# Side-chain replacements in a minibinder against a MarR-type protein

The binder covers a largely helical surface of an HTH marR-type domain-containing protein. On one side, an exposed tryptophan and phenylalanine lead into a short loop carrying a proline and a glutamate. Beside them runs a helical stretch of prolines, alanines and isoleucines, punctuated by more glutamates. The surface thus offers both nonpolar patches and negative charges.

Target sequence: MEREDVREQVNRYCLLRDQQFAAYELYARKHRLTARELFVLDILWFAPEGCLQSDICARLSATRQTISAIMKKFMKLGYVSLTESETDRRNKIVRFTEAGLAYAETIIPPAAAAEIDAMGELSGEDIAQLVRLTTLFSSAMERRLGELP

Starting minibinder, 75 residues: MFYFIVEDMSPKDREKMAKMIIKRLKEFLEDPKAVNKQTVSFYVIQLYHLALSFSNGKKREYSLKIVKKAKKKLE

In silico complex, binder last:
């Protein structure tokens, strides 16, 4: 396959990736959230003992300023509490409150079920192939971009 | 994105999540309107995987029993 033909397939792949992220943005909007706020709820949902604010920043590739603004919003809504880390008082531990957990239960589990249902429209063989091929391409992308200055 | 790999969870996180899911599935078994069906669908799957991660055989068997009952009721 010529490089020009490969470039065309890269463009198609990127468009499809963007369509998937747009689906998350639309879902978040239904709940009066940004996509980033939705993903913060996701992280907290799967860390019931609490999560360092710095780890949330790292997982979302987001600035401390951006994550801090989201935490202020969720604190004002009564959904999260922040406590000082034993090792670093500036690095807060974020936990759901009871109200936050009840709120997130209406949002995160249904979205997770929808993801499973969407992939389940494919055959088991196609699912395995999709995951295998995506793994290969993601590894190559990390290597190729990482080599650039 | 919303599906989390159980192996990446700490043992404490697994235990706390399993307790929460079991409680909510029991509520569903008593009243099918107590928990949203999409949430139950996910909880059945998540508790199944959590149960397989437990080294305690009694805890695993109890969790799988709840999975089976909730899955049947969801139908």
């Amino acid at each position: 396959m010529e490089r020009e033909d490969v470039r065309e397939q890269v463009n198609r792949y990127c468009l499809l990736r963007d369509q998937q992220f747009a689906a998350y943005e639309l879902y978040a909007r239904k709940h009066r959230l940004t996509a980033r706020e939705l993903f913060v709820l996701d992280i907290l949902w799967f860390a019931p003992e609490g999560c360092l604010q710095s780890d949330i920043c790292a997982r979302l590739s987001a600035t401390r300023q951006t994550i801090s603004a989201i935490m202020k919003k969720f604190m004002k809504l009564g959904y999260v509490s922040l406590t000082e880390s034993e090792t670093d008082r500036r690095n807060k531990i974020v936990r759901f409150t009871e109200a936050g957990l009840a709120y997130a239960e209406t949002i995160i589990p249904p979205a997770a079920a929808a993801e499973i249902d969407a992939m389940g429209e494919l055959s088991g063989e196609d699912i395995a192939q999709l995951v295998r091929l995506t793994t290969l391409f993601s590894s190559a992308m990390e290597r190729r971009l990482g080599e650039l200055p | 994105m919303f599906y989390f790999i159980v192996e990446d969870m700490s043992p404490k996180d697994r235990e706390k999540m399993a307790k929460m899911i079991i409680k909510r599935l029991k509520e569903f078994l008593e009243d099918p309107k107590a928990v949203n069906k999409q949430t139950v669908s996910f909880y059945v799957i998540q508790l199944y995987h959590l149960a397989l991660s437990f080294s305690n055989g009694k805890k695993r068997e109890y969790s799988l029993k709840i999975v089976k009952k909730a899955k049947k009721k969801l139908e």

All structures and binding outcomes described here came from computation, and none from experiment. Each trial was built on, and compared with, the working design, meaning the best design up to that point.

## Trial 1: Met1 to Pro

Replacing Met1 with Pro, at the tip of the binder's N-terminal loop, was predicted to stabilize the complex. Methionine had rested against the target's Tyr24 and Glu115, with a backbone hydrogen bond to the latter. Proline gave up Glu115 and lay against the target's Tyr24 and Phe39. Its rigid ring may suit these aromatic neighbors well enough to outweigh the lost bond. Pro1 entered the working design.

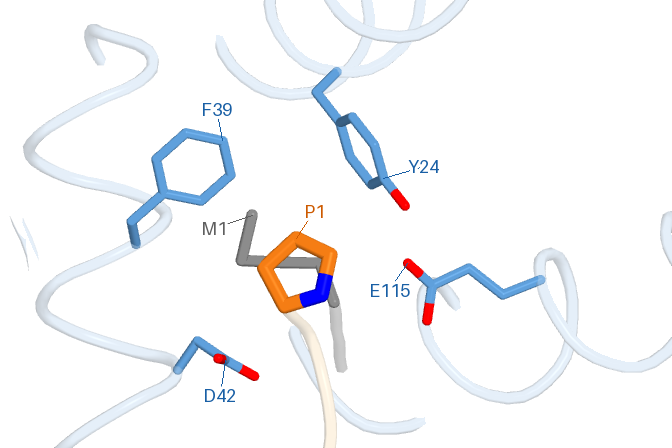
Met1 to Pro, with the old side chain in gray, the new one in orange, and target residues Tyr24, Phe39, Asp42 and Glu115 in blue. Each close-up shows one of several predicted models, with close polar atoms joined by dashes; the text counts only contacts that most of the models share.

## Trial 2: Tyr43 to Glu

Changing Tyr43 to Glu in the binder's second helix was predicted to be strongly deleterious. Tyrosine had touched the target's Trp45, Glu105 and Pro109 and hydrogen-bonded to Glu105. The variant could not be placed reliably on the target. Removing the ring and bringing a negative charge near Glu105 were both plausible causes. Tyr43 stayed.

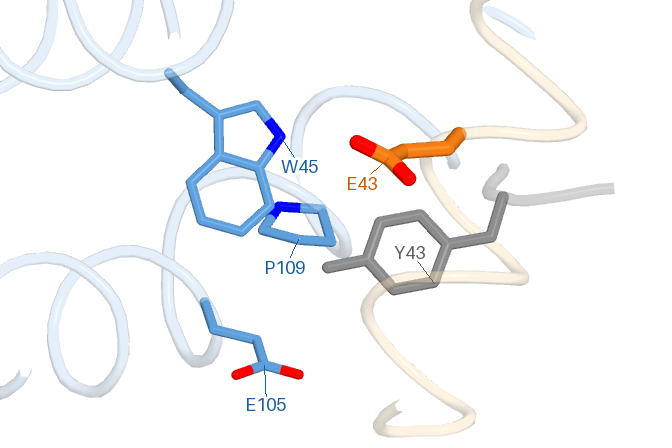
Tyr43 to Glu, shown with target residues Trp45, Glu105 and Pro109.

## Trial 3: Asp13 to Met

With Asp13 changed to Met in its first helix, the binder was predicted to bind much worse. Aspartate had nestled against the target's Ala47, Pro48 and Glu49, hydrogen-bonding to the Glu49 backbone. Methionine reached only Pro48, and the binder's Met17 lost touch with the target's Trp45. A short hydrogen-bond acceptor apparently fit this loop despite the like charge nearby, so Asp13 was kept.

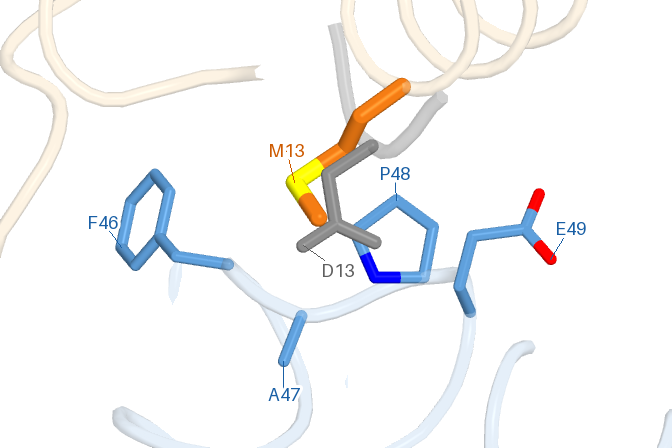
Asp13 to Met beside the target's Phe46, Ala47, Pro48 and Glu49.

## Trial 4: Lys12 to Tyr and Tyr43 to Lys

Together, Lys12 to Tyr in the first helix and Tyr43 to Lys in the second ranked far lower. No dependable binding arrangement emerged. Lys12 had lain against the target's Glu49, while Tyr43 had spanned the target's Trp45, Glu105 and Pro109. Lysine at 43 could in principle pair with Glu105, but it lacks a broad ring. The two effects could not be separated, and neither replacement was adopted.

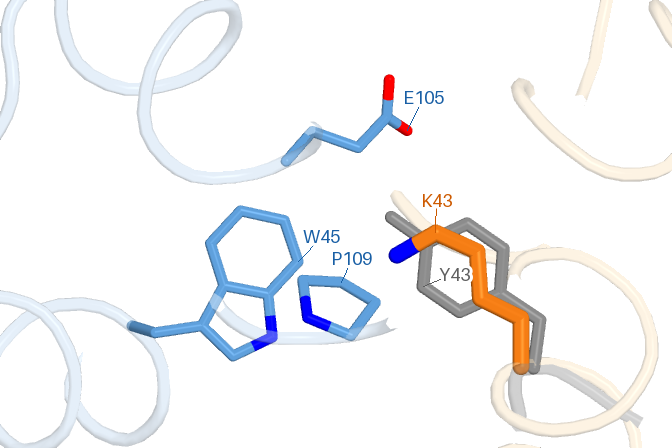
Tyr43 to Lys, overlaid on the earlier design's pose, with target residues Trp45, Glu105 and Pro109.

## Trial 5: Asp13 to Arg

Asp13 to Arg was predicted to destabilize the complex. Arginine formed a salt bridge with the target's Glu49 and a hydrogen bond to the Phe46 backbone, but aspartate's bond to the Glu49 backbone was gone. The binder's Lys12 lost its contact with Glu49, Lys16 its salt bridge there, and Met17 its contact with the target's Trp45. The new charge pair seemed to displace existing interactions, and Asp13 remained.

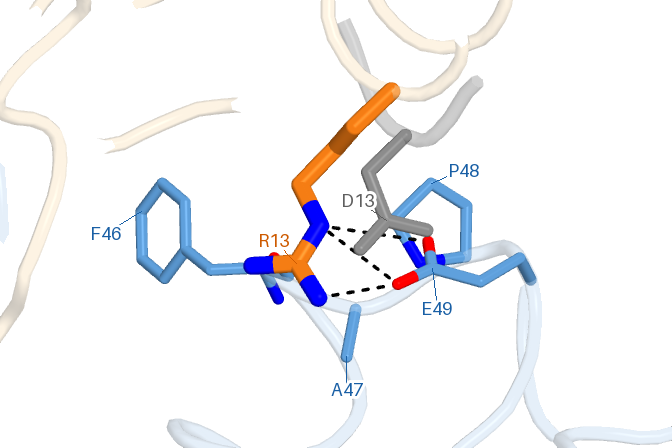
Asp13 to Arg with the target's Phe46, Ala47, Pro48 and Glu49.

## Trial 6: Met9 to Leu

Met9 to Leu, in the loop before the binder's first helix, ranked far lower. Both side chains merely grazed the target's Phe46, so their own contacts did not explain the size of the drop. Elsewhere, the binder's Asp13 lost the target's Ala47, and Met17 lost Trp45. Branched leucine may have shifted the neighboring helix. Met9 was retained.

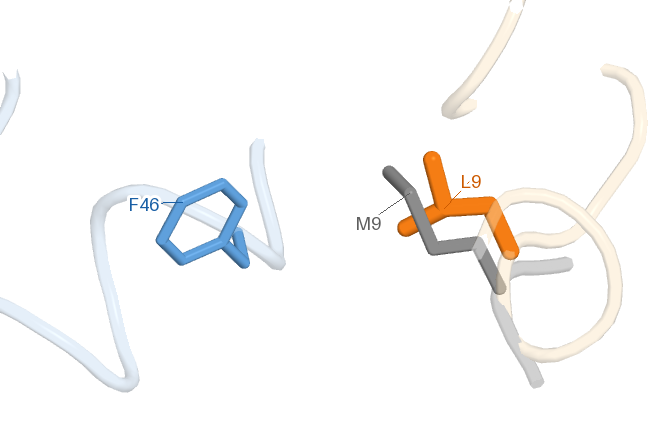
Met9 to Leu next to the target's Phe46.

## Trial 7: Pro1 to Trp

Exchanging Pro1 for Trp was predicted to be neutral. Like proline, tryptophan lay against the target's Tyr24 and Phe39, and it also restored the backbone hydrogen bond to Glu115. This terminal position appeared to accept rings of very different sizes, with no net reward for the added bulk and bond. The working design kept Pro1.

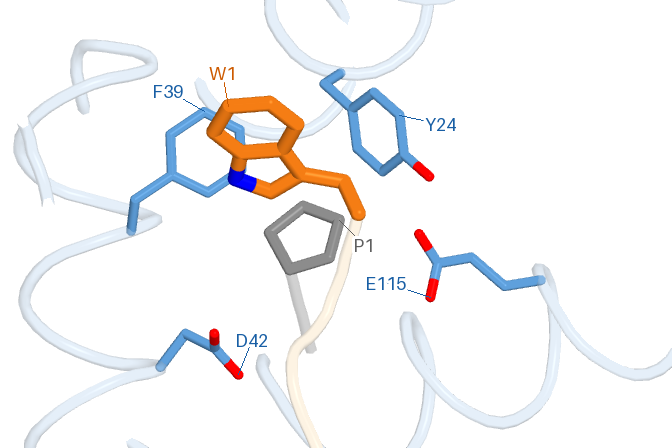
Pro1 to Trp among target residues Tyr24, Phe39, Asp42 and Glu115.

## Trial 8: Tyr43 to Ile

Tyr43 to Ile was predicted to destabilize the complex severely. Isoleucine still touched the target's Pro109 but reached neither Trp45 nor Glu105. The binder's Gln46 gained a hydrogen bond to the target's Trp45, while its Lys16 lost the salt bridge to Glu49 and its Ile45 parted from Ile116. Taken with the glutamate result, this suggested that the site needs tyrosine's reach, ring and hydroxyl, beyond simple hydrophobicity. Tyr43 stayed.

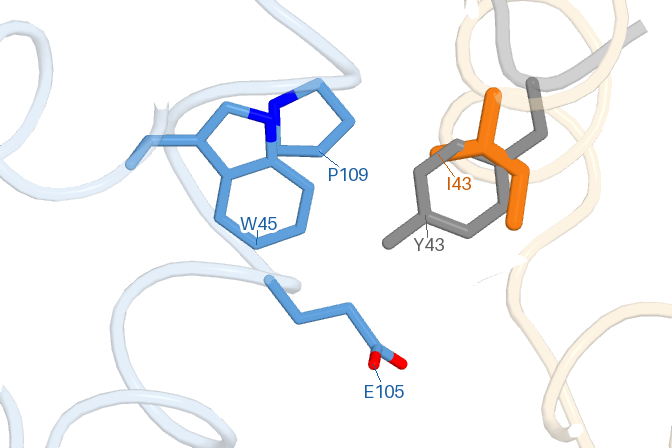
Tyr43 to Ile, drawn with the target's Trp45, Glu105 and Pro109.

## Trial 9: Met17 to Tyr

A variant with Met17 changed to Tyr, in the first helix, was predicted to bind worse. Tyrosine kept methionine's contacts with the target's Trp45 and Phe46 and added a hydrogen bond to Trp45, and the binder's Met9 settled against Phe46. However, the binder's Lys16 lost its salt bridge to Glu49, and Phe42 lost the target's Ala113. The bulky ring may have nudged the binder out of position. It was not carried forward.

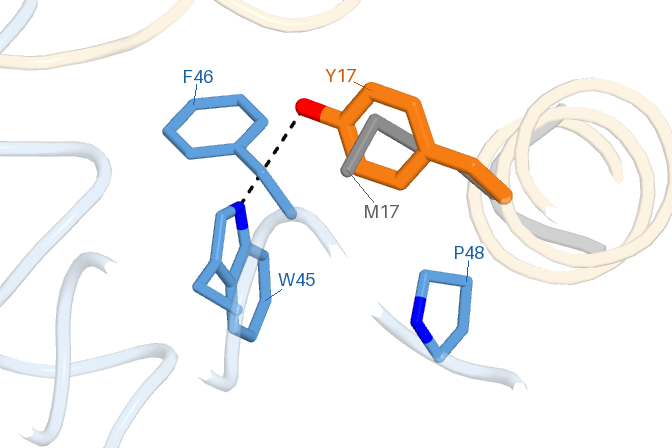
Met17 to Tyr near target residues Trp45, Phe46 and Pro48.

## Trial 10: Phe4 to Lys and Met17 to Arg

Combining Phe4 to Lys, in the N-terminal loop, with Met17 to Arg was predicted to be deleterious. Phenylalanine had rested on the target's Phe46 and Arg59. Lysine still met Phe46 but put a positive charge near Arg59, a possible source of repulsion. Arginine at 17 touched the target's Trp45 and hydrogen-bonded to its backbone, while giving up Phe46. Either replacement could have been responsible, and both were dropped.

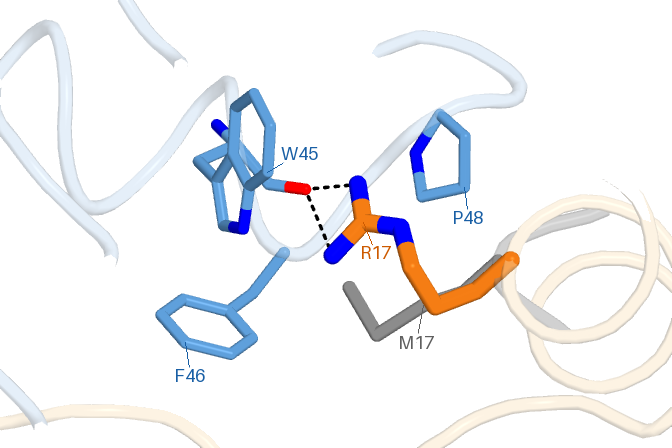
Met17 to Arg with the target's Trp45, Phe46 and Pro48.

## Trial 11: Arg24 to Asn

Arg24 to Asn, further along the binder's first helix, ranked far lower. Arginine had lain against the target's Glu105 and formed a salt bridge with it, whereas the variant found no convincing position on the target. Asparagine is short and uncharged, so the result suggested that this charge pair helps anchor the binder. Arg24 was kept.

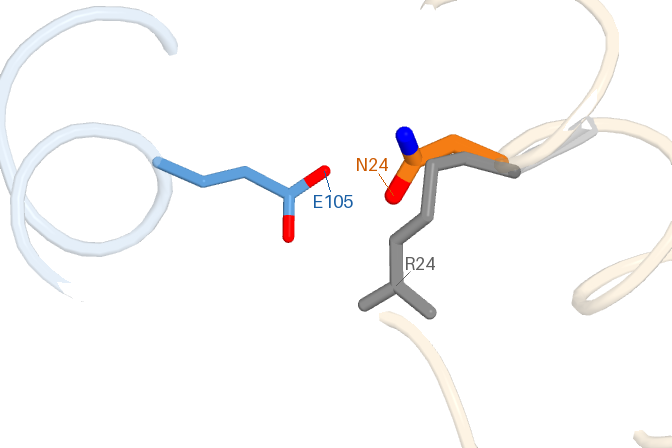
Arg24 to Asn, superimposed on the earlier design's pose, with the target's Glu105.

## Trial 12: Phe4 to Ile and Arg24 to Tyr

The pairing of Phe4 to Ile with Arg24 to Tyr was predicted to bind much worse, and its placement was uncertain. It removed both the aromatic ring facing the target's Phe46 and Arg59 and the positive charge facing Glu105. Losing that charge might have sufficed, as the previous trial suggested, so little could be concluded about isoleucine. The working design was unchanged.

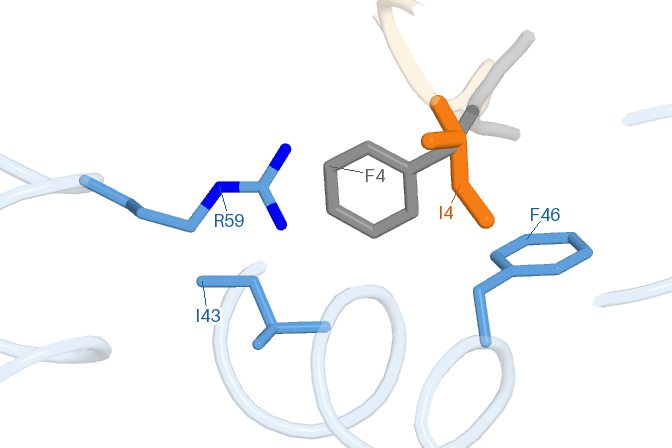
Phe4 to Ile alongside target residues Ile43, Phe46 and Arg59.

## Trial 13: Met17 to Gln

Met17 to Gln was predicted to be beneficial. Glutamine traded methionine's packing against the target's Trp45 and Phe46 for a hydrogen bond to the Trp45 backbone. The binder's Met9 came to rest on Phe46, while its Phe42 lost Ala113. Tyrosine and arginine had also hydrogen-bonded to Trp45, so bonding alone seemed insufficient. Glutamine may have suited the site by being neutral and close to methionine in size. Gln17 joined Pro1 in the working design.

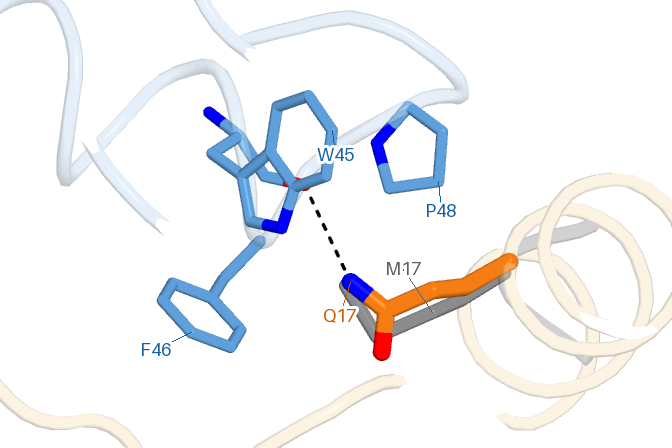
Met17 to Gln beside the target's Trp45, Phe46 and Pro48.

## Trial 14: Arg24 to Asn and Gln38 to Leu

Arg24 to Asn together with Gln38 to Leu, in the second helix, was predicted to be highly deleterious. Arginine had paired with the target's Glu105, and glutamine had leaned on Pro110. The variant had no trustworthy bound arrangement. Since Asn24 alone had done the same in an earlier working design, the effect of leucine remained unknown. Neither was kept.

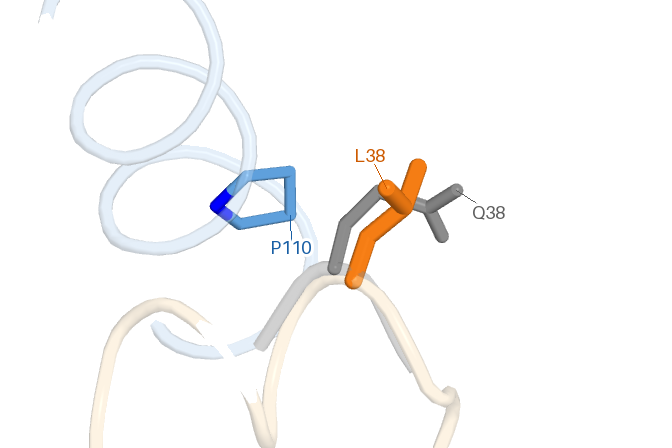
Gln38 to Leu, laid over the earlier design's pose, with the target's Pro110.

## Trial 15: Asp13 to Ile and Thr39 to Ile

Making both Asp13 to Ile and, in the second helix, Thr39 to Ile was predicted to destabilize the complex greatly. The binder could no longer be positioned with confidence. Aspartate had hydrogen-bonded to the backbone of the target's Glu49, and threonine to that of Glu105 while touching Pro109. Isoleucine's side chain can make neither bond, although the share of each loss was unresolved. Both original residues stayed.

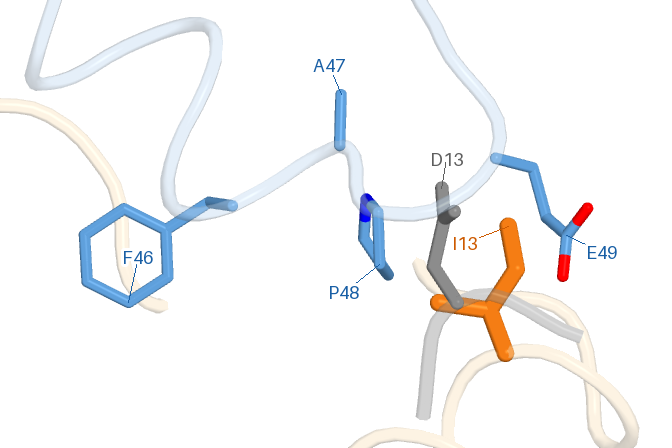
Asp13 to Ile with target residues Phe46, Ala47, Pro48 and Glu49.

## Trial 16: Asp13 to Arg and Lys16 to Ala

Asp13 to Arg with Lys16 to Ala, a helical turn away, ranked far lower. Arginine took over the salt bridge to the target's Glu49 but lacked aspartate's backbone bond, and alanine touched only Pro48. The binder's Met9 lost the target's Phe46 and Lys12 lost Glu49, although Phe2 gained a backbone hydrogen bond to Glu115. Removing a competing lysine apparently did not rescue arginine, and the pair was discarded.

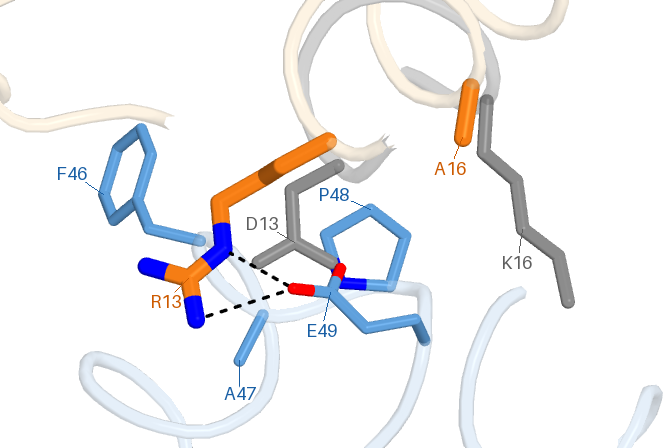
Asp13 to Arg and Lys16 to Ala by the target's Phe46, Ala47, Pro48 and Glu49.

## Trial 17: Tyr3 to Asn and Ile66 to Val

With Tyr3 to Asn in the N-terminal loop and Ile66 to Val in the third helix, the binder was predicted to bind better. Tyrosine had only brushed the target's Asp42 and Glu115. Asparagine sat against Ala112 and Ile116, hydrogen-bonding to Glu115 and the Ala112 backbone. The binder's Phe2 gained contact with Ala112 and a backbone bond to Glu115, while its Phe42 lost Ile116.

Neither residue at position 66 made lasting contact with the target. The contacts therefore hinted at a better-seated loop, but no variant separated the replacements. Both entered the working design.

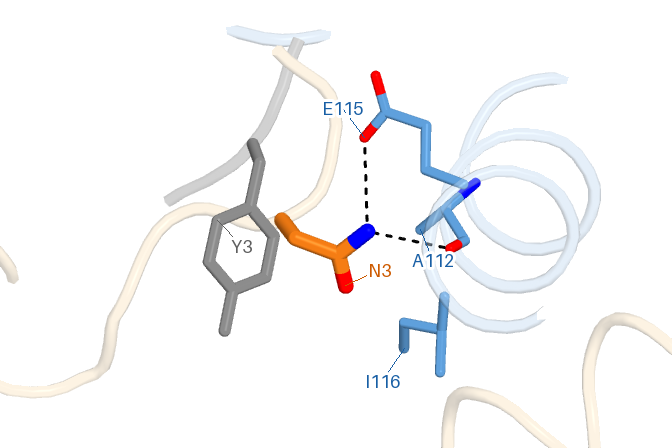
Tyr3 to Asn with the target's Ala112, Glu115 and Ile116.

## Trial 18: Asn36 to Ser

Asn36 to Ser, in the loop before the binder's second helix, ranked lower. Asparagine had skimmed the target's Pro110, whereas serine made no persistent contact, and the binder's Phe42 regained the target's Ala113. These small shifts did not clearly explain the result. Asn36 remained.

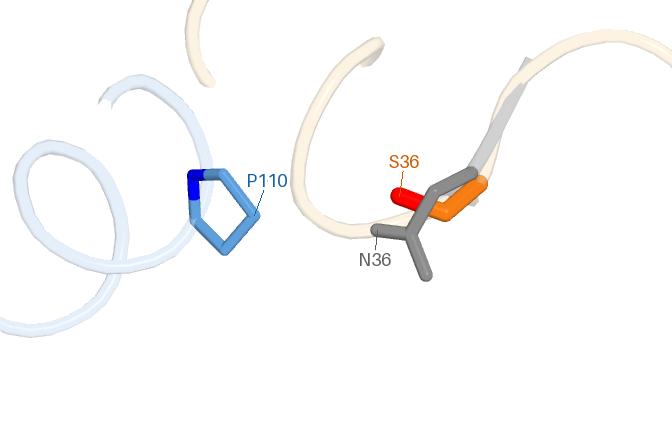
Asn36 to Ser near the target's Pro110.

## Trial 19: Ile45 to Asn

Replacing Ile45 with Asn in the binder's second helix was predicted to be deleterious. Isoleucine had packed against the target's Ile116, which asparagine scarcely reached. A polar amide was probably a poor partner for this hydrocarbon side chain, and Ile45 was retained.

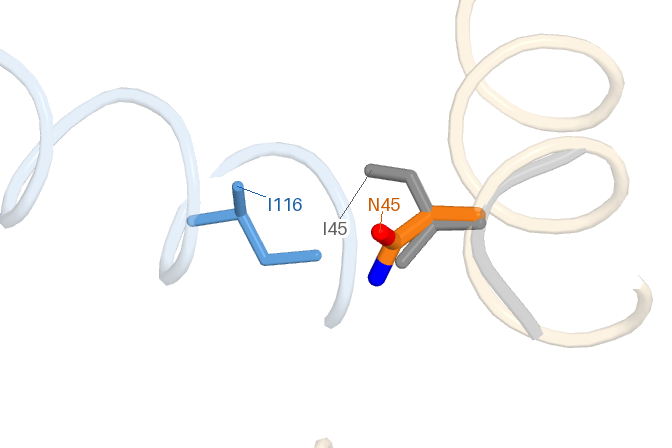
Ile45 to Asn opposite the target's Ile116.

## The resulting design

The best design came from trial 17 and carried Met1 to Pro, Tyr3 to Asn, Met17 to Gln and Ile66 to Val. It ranked far higher than the starting design, and its interface was predicted with confidence.

Final sequence: PFNFIVEDMSPKDREKQAKMIIKRLKEFLEDPKAVNKQTVSFYVIQLYHLALSFSNGKKREYSLKVVKKAKKKLE

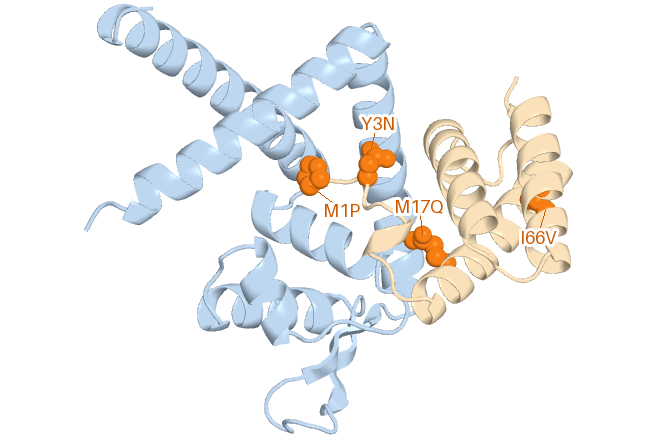
The final complex, with the target in pale blue, the binder in pale orange and the side chains that differ from the start as orange spheres.

## What this target wants from a binder

Around the target's Glu105, the predictions favored a long positive side chain at binder position 24 and tyrosine at 43, whose ring also spans the target's Trp45 and Pro109. At the target's Ala47 to Glu49 loop, they favored a short acceptor, Asp13, flanked by the binder's Lys12 and Lys16. They also preferred neutral, polar Gln17 facing the target's Trp45 backbone, flexible Met9 near Phe46, and nonpolar Ile45 against Ile116.

In the binder's N-terminal loop, the favored arrangement had a ring at position 1 against the target's Tyr24 and Phe39, and Asn3 bonding to Ala112 and Glu115, though Asn3 was only tested alongside Val66. The binder's Phe2, Phe4, Met20, Gln38, Thr39 and Phe42 also carried the modelled interface, but none was varied alone.

The predictions argued against removing Arg24 or Tyr43, placing long or hydrophobic residues at 13, adding a bulky ring at 17, or making position 45 polar. They also cautioned against assuming that lightly touching residues such as the binder's Met9 and Asn36 are free to change, or that a new salt bridge will repay the contacts it displaces.